# Nanobody variants against an anti-sigma B factor antagonist

The target is the anti-sigma B factor antagonist from Gammaproteobacteria.

Target sequence: MASDVTFRIEGDTLHLAGVLDRDAVTELWPQLVRGLGPLRQLDLQTVERIDSAGLALVSELAARLRAQGGGNVTGTPAGLQELCAAYRLSPTLDFNASSAGS

Starting nanobody, numbered sequentially: EVQLVESGGGVVQPGRSLRLSCAASGFTFFAYNMHWVRQAPGKGLEWIGNILFLGSTNYNPSLKSLVTISRDDSTNTLYLQMNSLRAEDTAIYYCARGSLFDESGEPENYGDLSWGKGTLVTVSS

Predicted structure:
Amino acid sequence: MASDVTFRIEGDTLHLAGVLDRDAVTELWPQLVRGLGPLRQLDLQTVERIDSAGLALVSELAARLRAQGGGNVTGTPAGLQELCAAYRLSPTLDFNASSAGS
Amino acid sequence: EVQLVESGGGVVQPGRSLRLSCAASGFTFFAYNMHWVRQAPGKGLEWIGNILFLGSTNYNPSLKSLVTISRDDSTNTLYLQMNSLRAEDTAIYYCARGSLFDESGEPENYGDLSWGKGTLVTVSS
Repeated sequence: MASDVTFRIEGDTLHLAGVLDRDAVTELWPQLVRGLGPLRQLDLQTVERIDSAGLALVSELAARLRAQGGGNVTGTPAGLQELCAAYRLSPTLDFNASSAGS
Repeated sequence: EVQLVESGGGVVQPGRSLRLSCAASGFTFFAYNMHWVRQAPGKGLEWIGNILFLGSTNYNPSLKSLVTISRDDSTNTLYLQMNSLRAEDTAIYYCARGSLFDESGEPENYGDLSWGKGTLVTVSS
């Protein structure tokens, strides 16, 4: 059975669907690195679940979209909240939040 | 914006162990493969090993029994544990950021890495 993960670009939004795991990252990243262009939003609403590999992918995508002036992320796939807590990430996948000390 | 700051170096006696740390900031640490590389006085760069973004490690075969690389993605920290240190392990030890999501062992082009400043380890009796 082939991977269940898919992506679709519509306007300035990247839509991911399916399961974001290691196999999905290996399949998706080579395609996405060439096509990020003027994308500004990341939609995870149809992602069923996510593991650590998937989190790494969506976190890097969000960071690149933010560098282009966007970076809105929508959707809360199964596993996301627990992984964000474990990595001390905000629910919006904000990577500048890793140092909280004062 | 990418910053890599190594620490834990110093003077140690032969036969002892030492753990080096590398504090990372300014990038999505857990998405990147990370490397340790060293340079002994008057010599070229020697790759020690890496740790991939999912935690798998690859090591220089000549050093594999002496070193362990680990990462703590919750604190953006890379570690190098060195055991049974010898005088020939005297070197500047560098932390380096490698590729995204990719896989393999020793880098083909060290100029493509983002480098830390290095920390000196001197093994002296």

Every structure and binding outcome here is predicted from a modeled interface, not measured.

## Y32K

Lysine replaces the binder's Tyr32, a CDR1 residue that touches and hydrogen-bonds to target Glu60. The design ranks worse, so the start remains the incumbent. No reliable pose emerges, but a complementary charge apparently cannot substitute for the phenol ring.

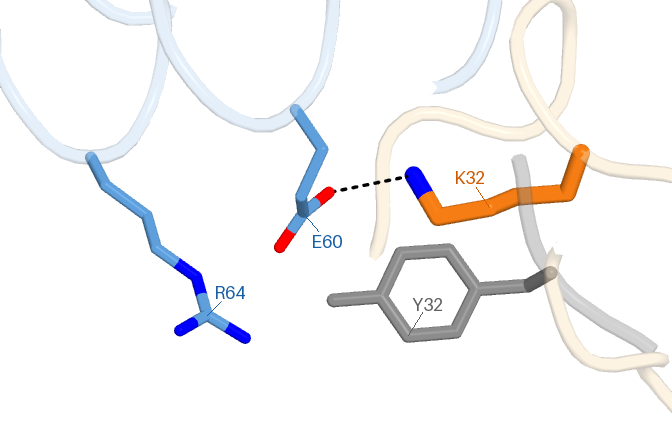
Y32K near target Glu60 and Arg64, with the old side chain gray, the new one orange and target residues blue. Only one of the repeated predictions is pictured each time, with dashes for its possible hydrogen bonds; the description keeps to bonds found in a majority of the models.

## F30I

Phe30 in CDR1, which contacts target Leu55, Ala56, Ser59, Tyr87 and Leu89, becomes isoleucine. This design is predicted to bind better and becomes the incumbent. Ile30 keeps only Ala56 and Tyr87. Binder Thr28 now rests against target Glu60 and binder Ser74 against Tyr87, although binder Tyr32 loses its hydrogen bond. The smaller side chain may let its neighbors settle closer.

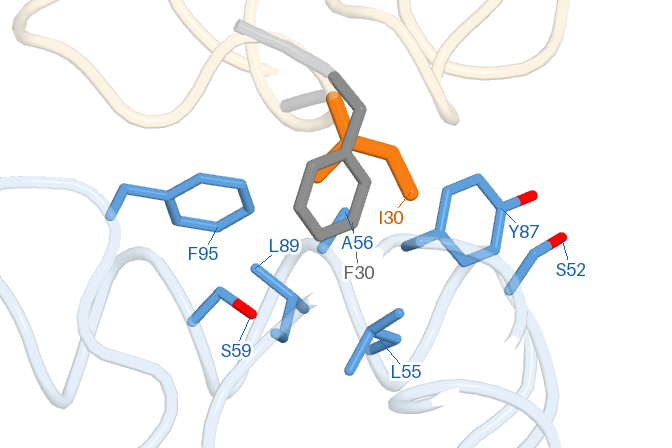
F30I among target Leu55, Ala56, Ser59, Tyr87 and Leu89.

## I30Y

Tyrosine replaces Ile30, which lies against target Ala56 and Tyr87. The replacement is predicted to weaken binding greatly and is dropped. The binding geometry is uncertain, though a long, polar-tipped ring probably fits this spot poorly.

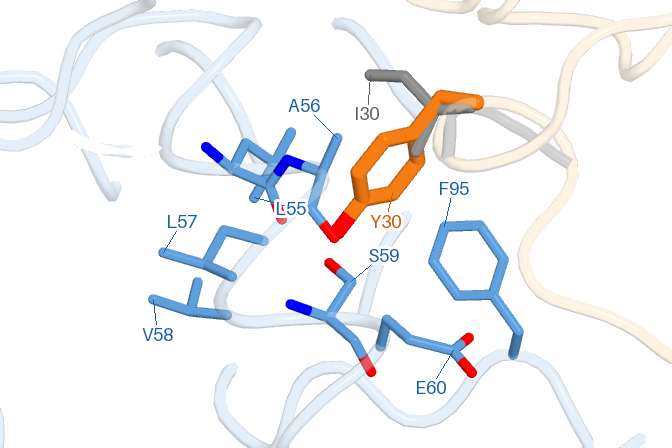
I30Y overlaid on the incumbent's pose, near target Leu55, Ala56 and Ser59.

## L100D

In CDR3, Leu100 touches target Trp29 and Glu60 and is changed to aspartate. The design ranks far worse and is discarded. It cannot be placed reliably, but the carboxylate plausibly repels Glu60 while giving up nonpolar contact with Trp29.

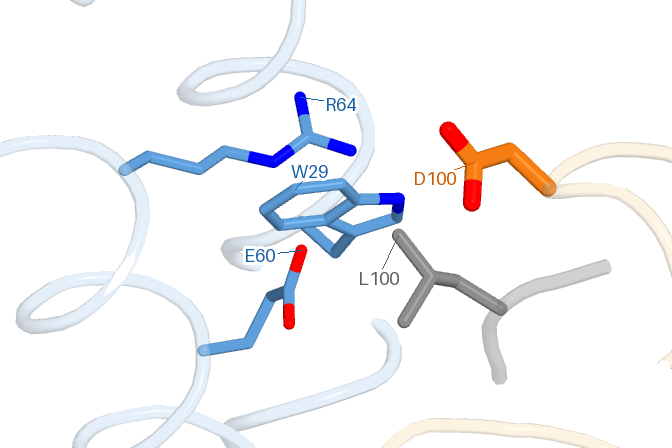
L100D overlaid on the incumbent's pose, beside target Trp29, Glu60 and Arg64.

## F53K

Lysine takes the place of CDR2's Phe53, which covers target Ala53 and Ala56. This is expected to hurt badly, and the incumbent stands. No dependable structure results; these alanines would presumably offer a buried charge no compensation.

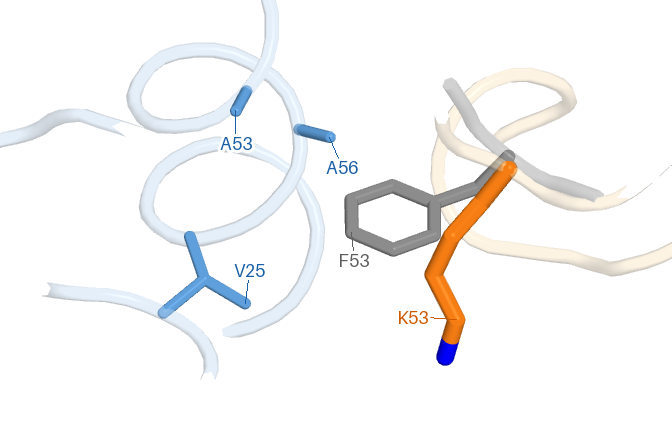
F53K superimposed on the incumbent's pose, with target Val25, Ala53 and Ala56.

## A31V

Ala31 in CDR1, whose methyl group meets target Ala56, becomes valine. Predicted binding is much worse, so alanine stays. The new contacts are unresolved, but there may be no room for a branched side chain so near the target helix.

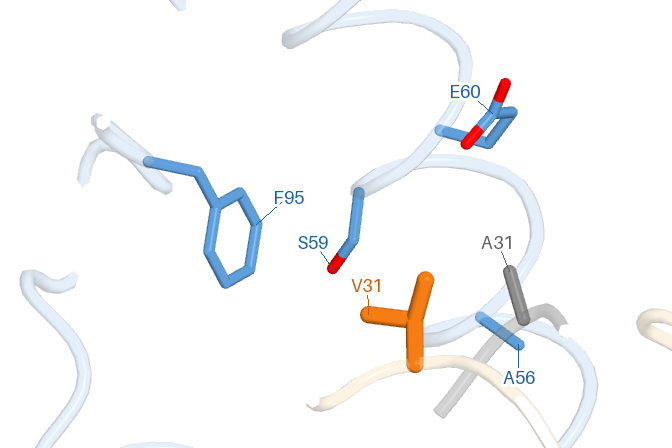
A31V near target Ala56, Ser59, Glu60 and Phe95.

## T28Y

Tyrosine replaces CDR1's Thr28, which touches target Ser59 and Glu60 and hydrogen-bonds to the latter. The replacement is predicted to be very damaging and is not kept. With no trustworthy pose, crowding and loss of the hydrogen bond are only likely explanations.

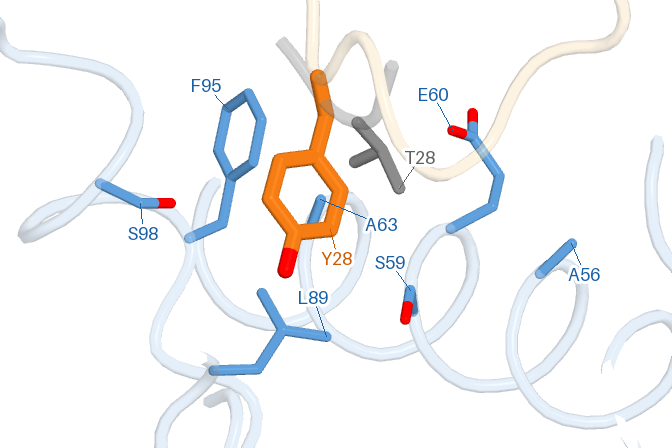
T28Y with target Ser59, Glu60, Ala63 and Phe95.

## F101W

Phe101 in CDR3 occupies a hydrophobic patch formed by target Val25, Trp29, Ala56 and Leu57, and here becomes tryptophan. The design ranks far below the incumbent and is set aside. Its placement is uncertain, but the indole may be too large for the patch.

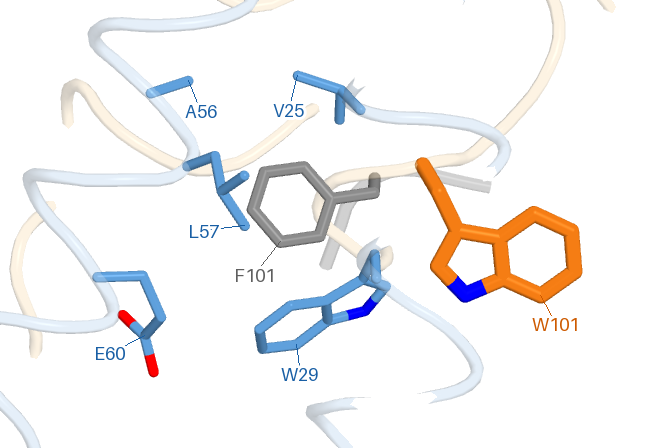
F101W among target Val25, Trp29, Ala56 and Leu57.

## I30F/N109D

Ile30, next to target Ala56 and Tyr87, reverts to phenylalanine, while CDR3's Asn109, which has no persistent target contact, becomes aspartate. The pair is predicted to weaken binding sharply, and neither is retained. No clear pose is found. Phenylalanine's earlier, lower ranking suggests that it contributes, but the aspartate's share is unknown.

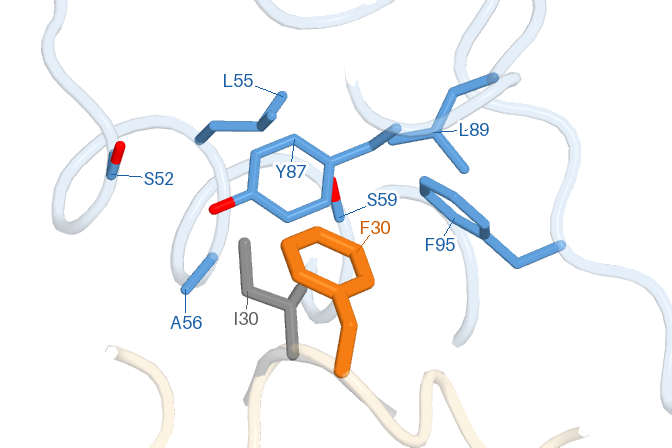
I30F near target Leu55, Ala56, Tyr87 and Leu89.

## L54W

Leu54 in CDR2, contacting target Arg22 and Ala53 in the incumbent, becomes tryptophan. The replacement is predicted to strengthen binding and is carried forward. Trp54 touches only Arg22. Binder Phe53 gains target Thr26 and loses Ala56, while binder Ile30 and Ala31 part from target Tyr87 and Ala56, respectively. An indole against arginine could provide a cation–π interaction that outweighs these losses.

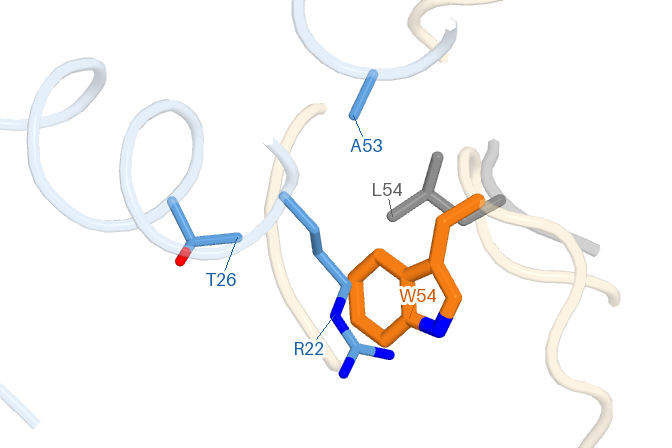
L54W beside target Arg22, Thr26 and Ala53.

## F101M

Methionine replaces Phe101, which now touches target Glu60 as well as Val25, Trp29, Ala56 and Leu57. This design is predicted to bind far worse, leaving the incumbent unchanged. Its contacts cannot be assigned; with the loop as it stands, a flexible chain may fill the patch less well than a ring.

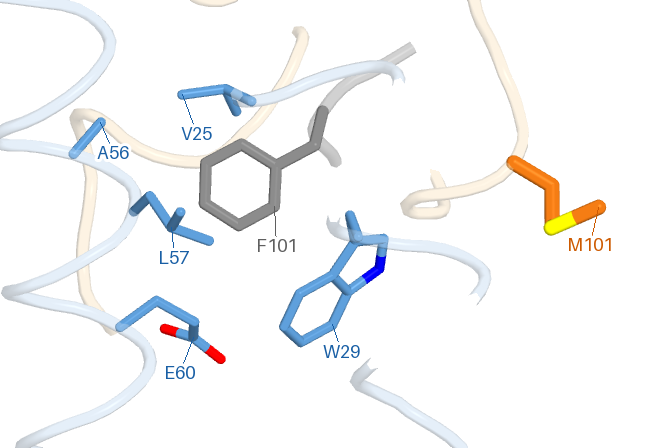
F101M overlaid on the incumbent's pose, among target Val25, Trp29, Ala56 and Leu57.

## F101Y

The same Phe101, between the target's hydrophobic patch and Glu60, becomes tyrosine. The change is expected to hurt considerably and is rejected. The model yields no firm arrangement, but burying a hydroxyl among nonpolar side chains is probably costly.

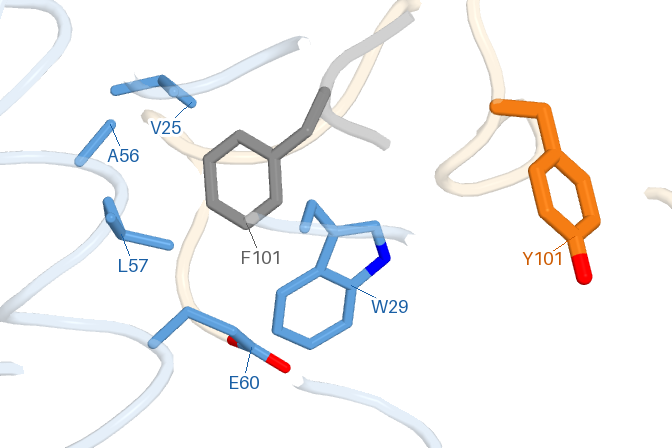
F101Y superimposed on the incumbent's pose, with target Val25, Trp29, Leu57 and Glu60.

## L100P/F101M

Proline replaces Leu100, which contacts target Trp29 and Glu60, and methionine replaces Phe101 on the adjoining hydrophobic patch. The design ranks better and becomes the incumbent. Pro100 keeps Trp29, and Met101 reaches all of phenylalanine's partners. Binder Ile30, Ala31 and Tyr32 gain contact with target Tyr87, Ala56 and Glu60, respectively, while binder Ser74 leaves Tyr87.

Because F101M alone ranks far worse, proline makes the difference here, perhaps by stiffening CDR3 in a shape that suits methionine. Proline without methionine is untested.

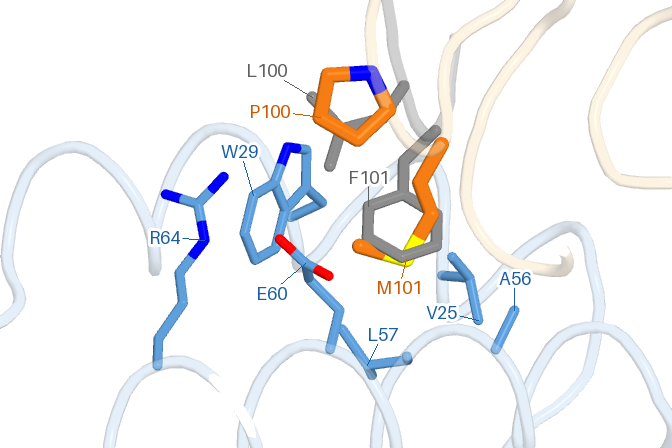
L100P/F101M near target Val25, Trp29, Ala56, Leu57 and Glu60.

## Y32Q/F53I

Glutamine replaces Tyr32, which in this incumbent touches and hydrogen-bonds to target Glu60. Isoleucine replaces Phe53, currently against target Val25, Thr26, Ala53 and Ala56. Together they are predicted to be highly damaging, and both are dropped. No convincing complex is obtained, and the loss of either aromatic ring could be responsible.

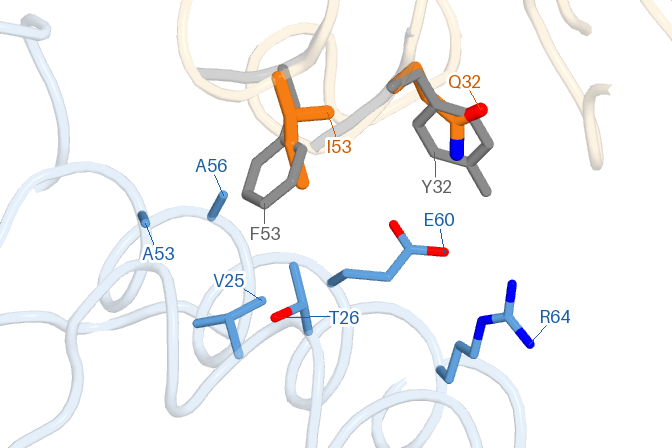
Y32Q/F53I overlaid on the incumbent's pose, with target Val25, Thr26, Ala53, Ala56 and Glu60.

## F53Y

Phe53, lying across target Val25, Thr26, Ala53 and Ala56, becomes tyrosine. The replacement is predicted to be advantageous and is kept. Tyr53 contacts only the alanines, and binder Ile30 loses target Tyr87. The ring probably preserves a useful flat surface, but the contacts do not explain the gain.

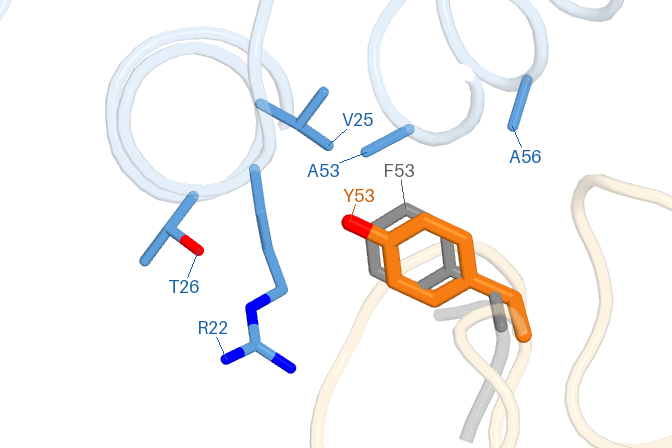
F53Y near target Arg22, Val25, Thr26, Ala53 and Ala56.

## P100Q/M101Y

Pro100, against target Trp29, becomes glutamine, and Met101, against target Val25, Trp29, Ala56, Leu57 and Glu60, becomes tyrosine. The design ranks far worse, so the incumbent holds. Its pose is undetermined; a looser loop, a buried hydroxyl or both may be at fault.

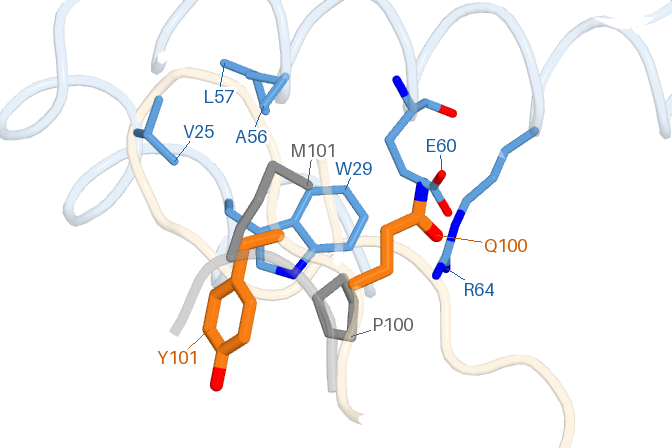
P100Q/M101Y superimposed on the incumbent's pose, among target Val25, Trp29, Leu57 and Glu60.

## F30I/F53Y/L54W/L100P/F101M

The best design overall combines these replacements. It is predicted to bind far better than the start, and its interface is modeled with confidence.

Final sequence: EVQLVESGGGVVQPGRSLRLSCAASGFTFIAYNMHWVRQAPGKGLEWIGNILYWGSTNYNPSLKSLVTISRDDSTNTLYLQMNSLRAEDTAIYYCARGSPMDESGEPENYGDLSWGKGTLVTVSS

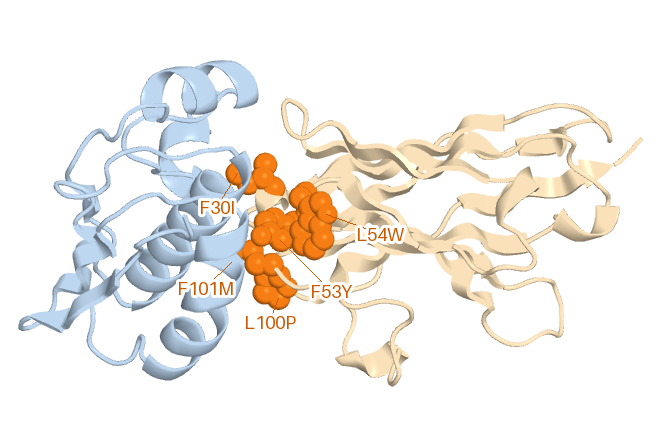
The final complex, with the target pale blue, the binder pale orange and side chains that differ from the start as orange spheres.

The predictions favor a binder that lays closely fitted, mostly nonpolar side chains around target Ala56 and offers hydrogen bonds to target Glu60. In CDR1, Thr28 and Tyr32 supply those bonds, while compact Ile30 and small Ala31 sit against the helix. In CDR2, aromatic rings are preferred: Tyr53 over target Ala53 and Ala56, and Trp54 against target Arg22. In CDR3, Pro100 and Met101 together cover the patch around target Trp29, whereas with leucine at binder position 100, phenylalanine ranks best of the residues tried at 101.

The predictions disfavor charge at binder positions 32, 53 and 100, at least as tried, even lysine beside the target's glutamate. They also disfavor extra bulk at 28 and 31, aromatic rings at 30, and tryptophan or tyrosine at 101, where methionine is favored only with the neighboring proline.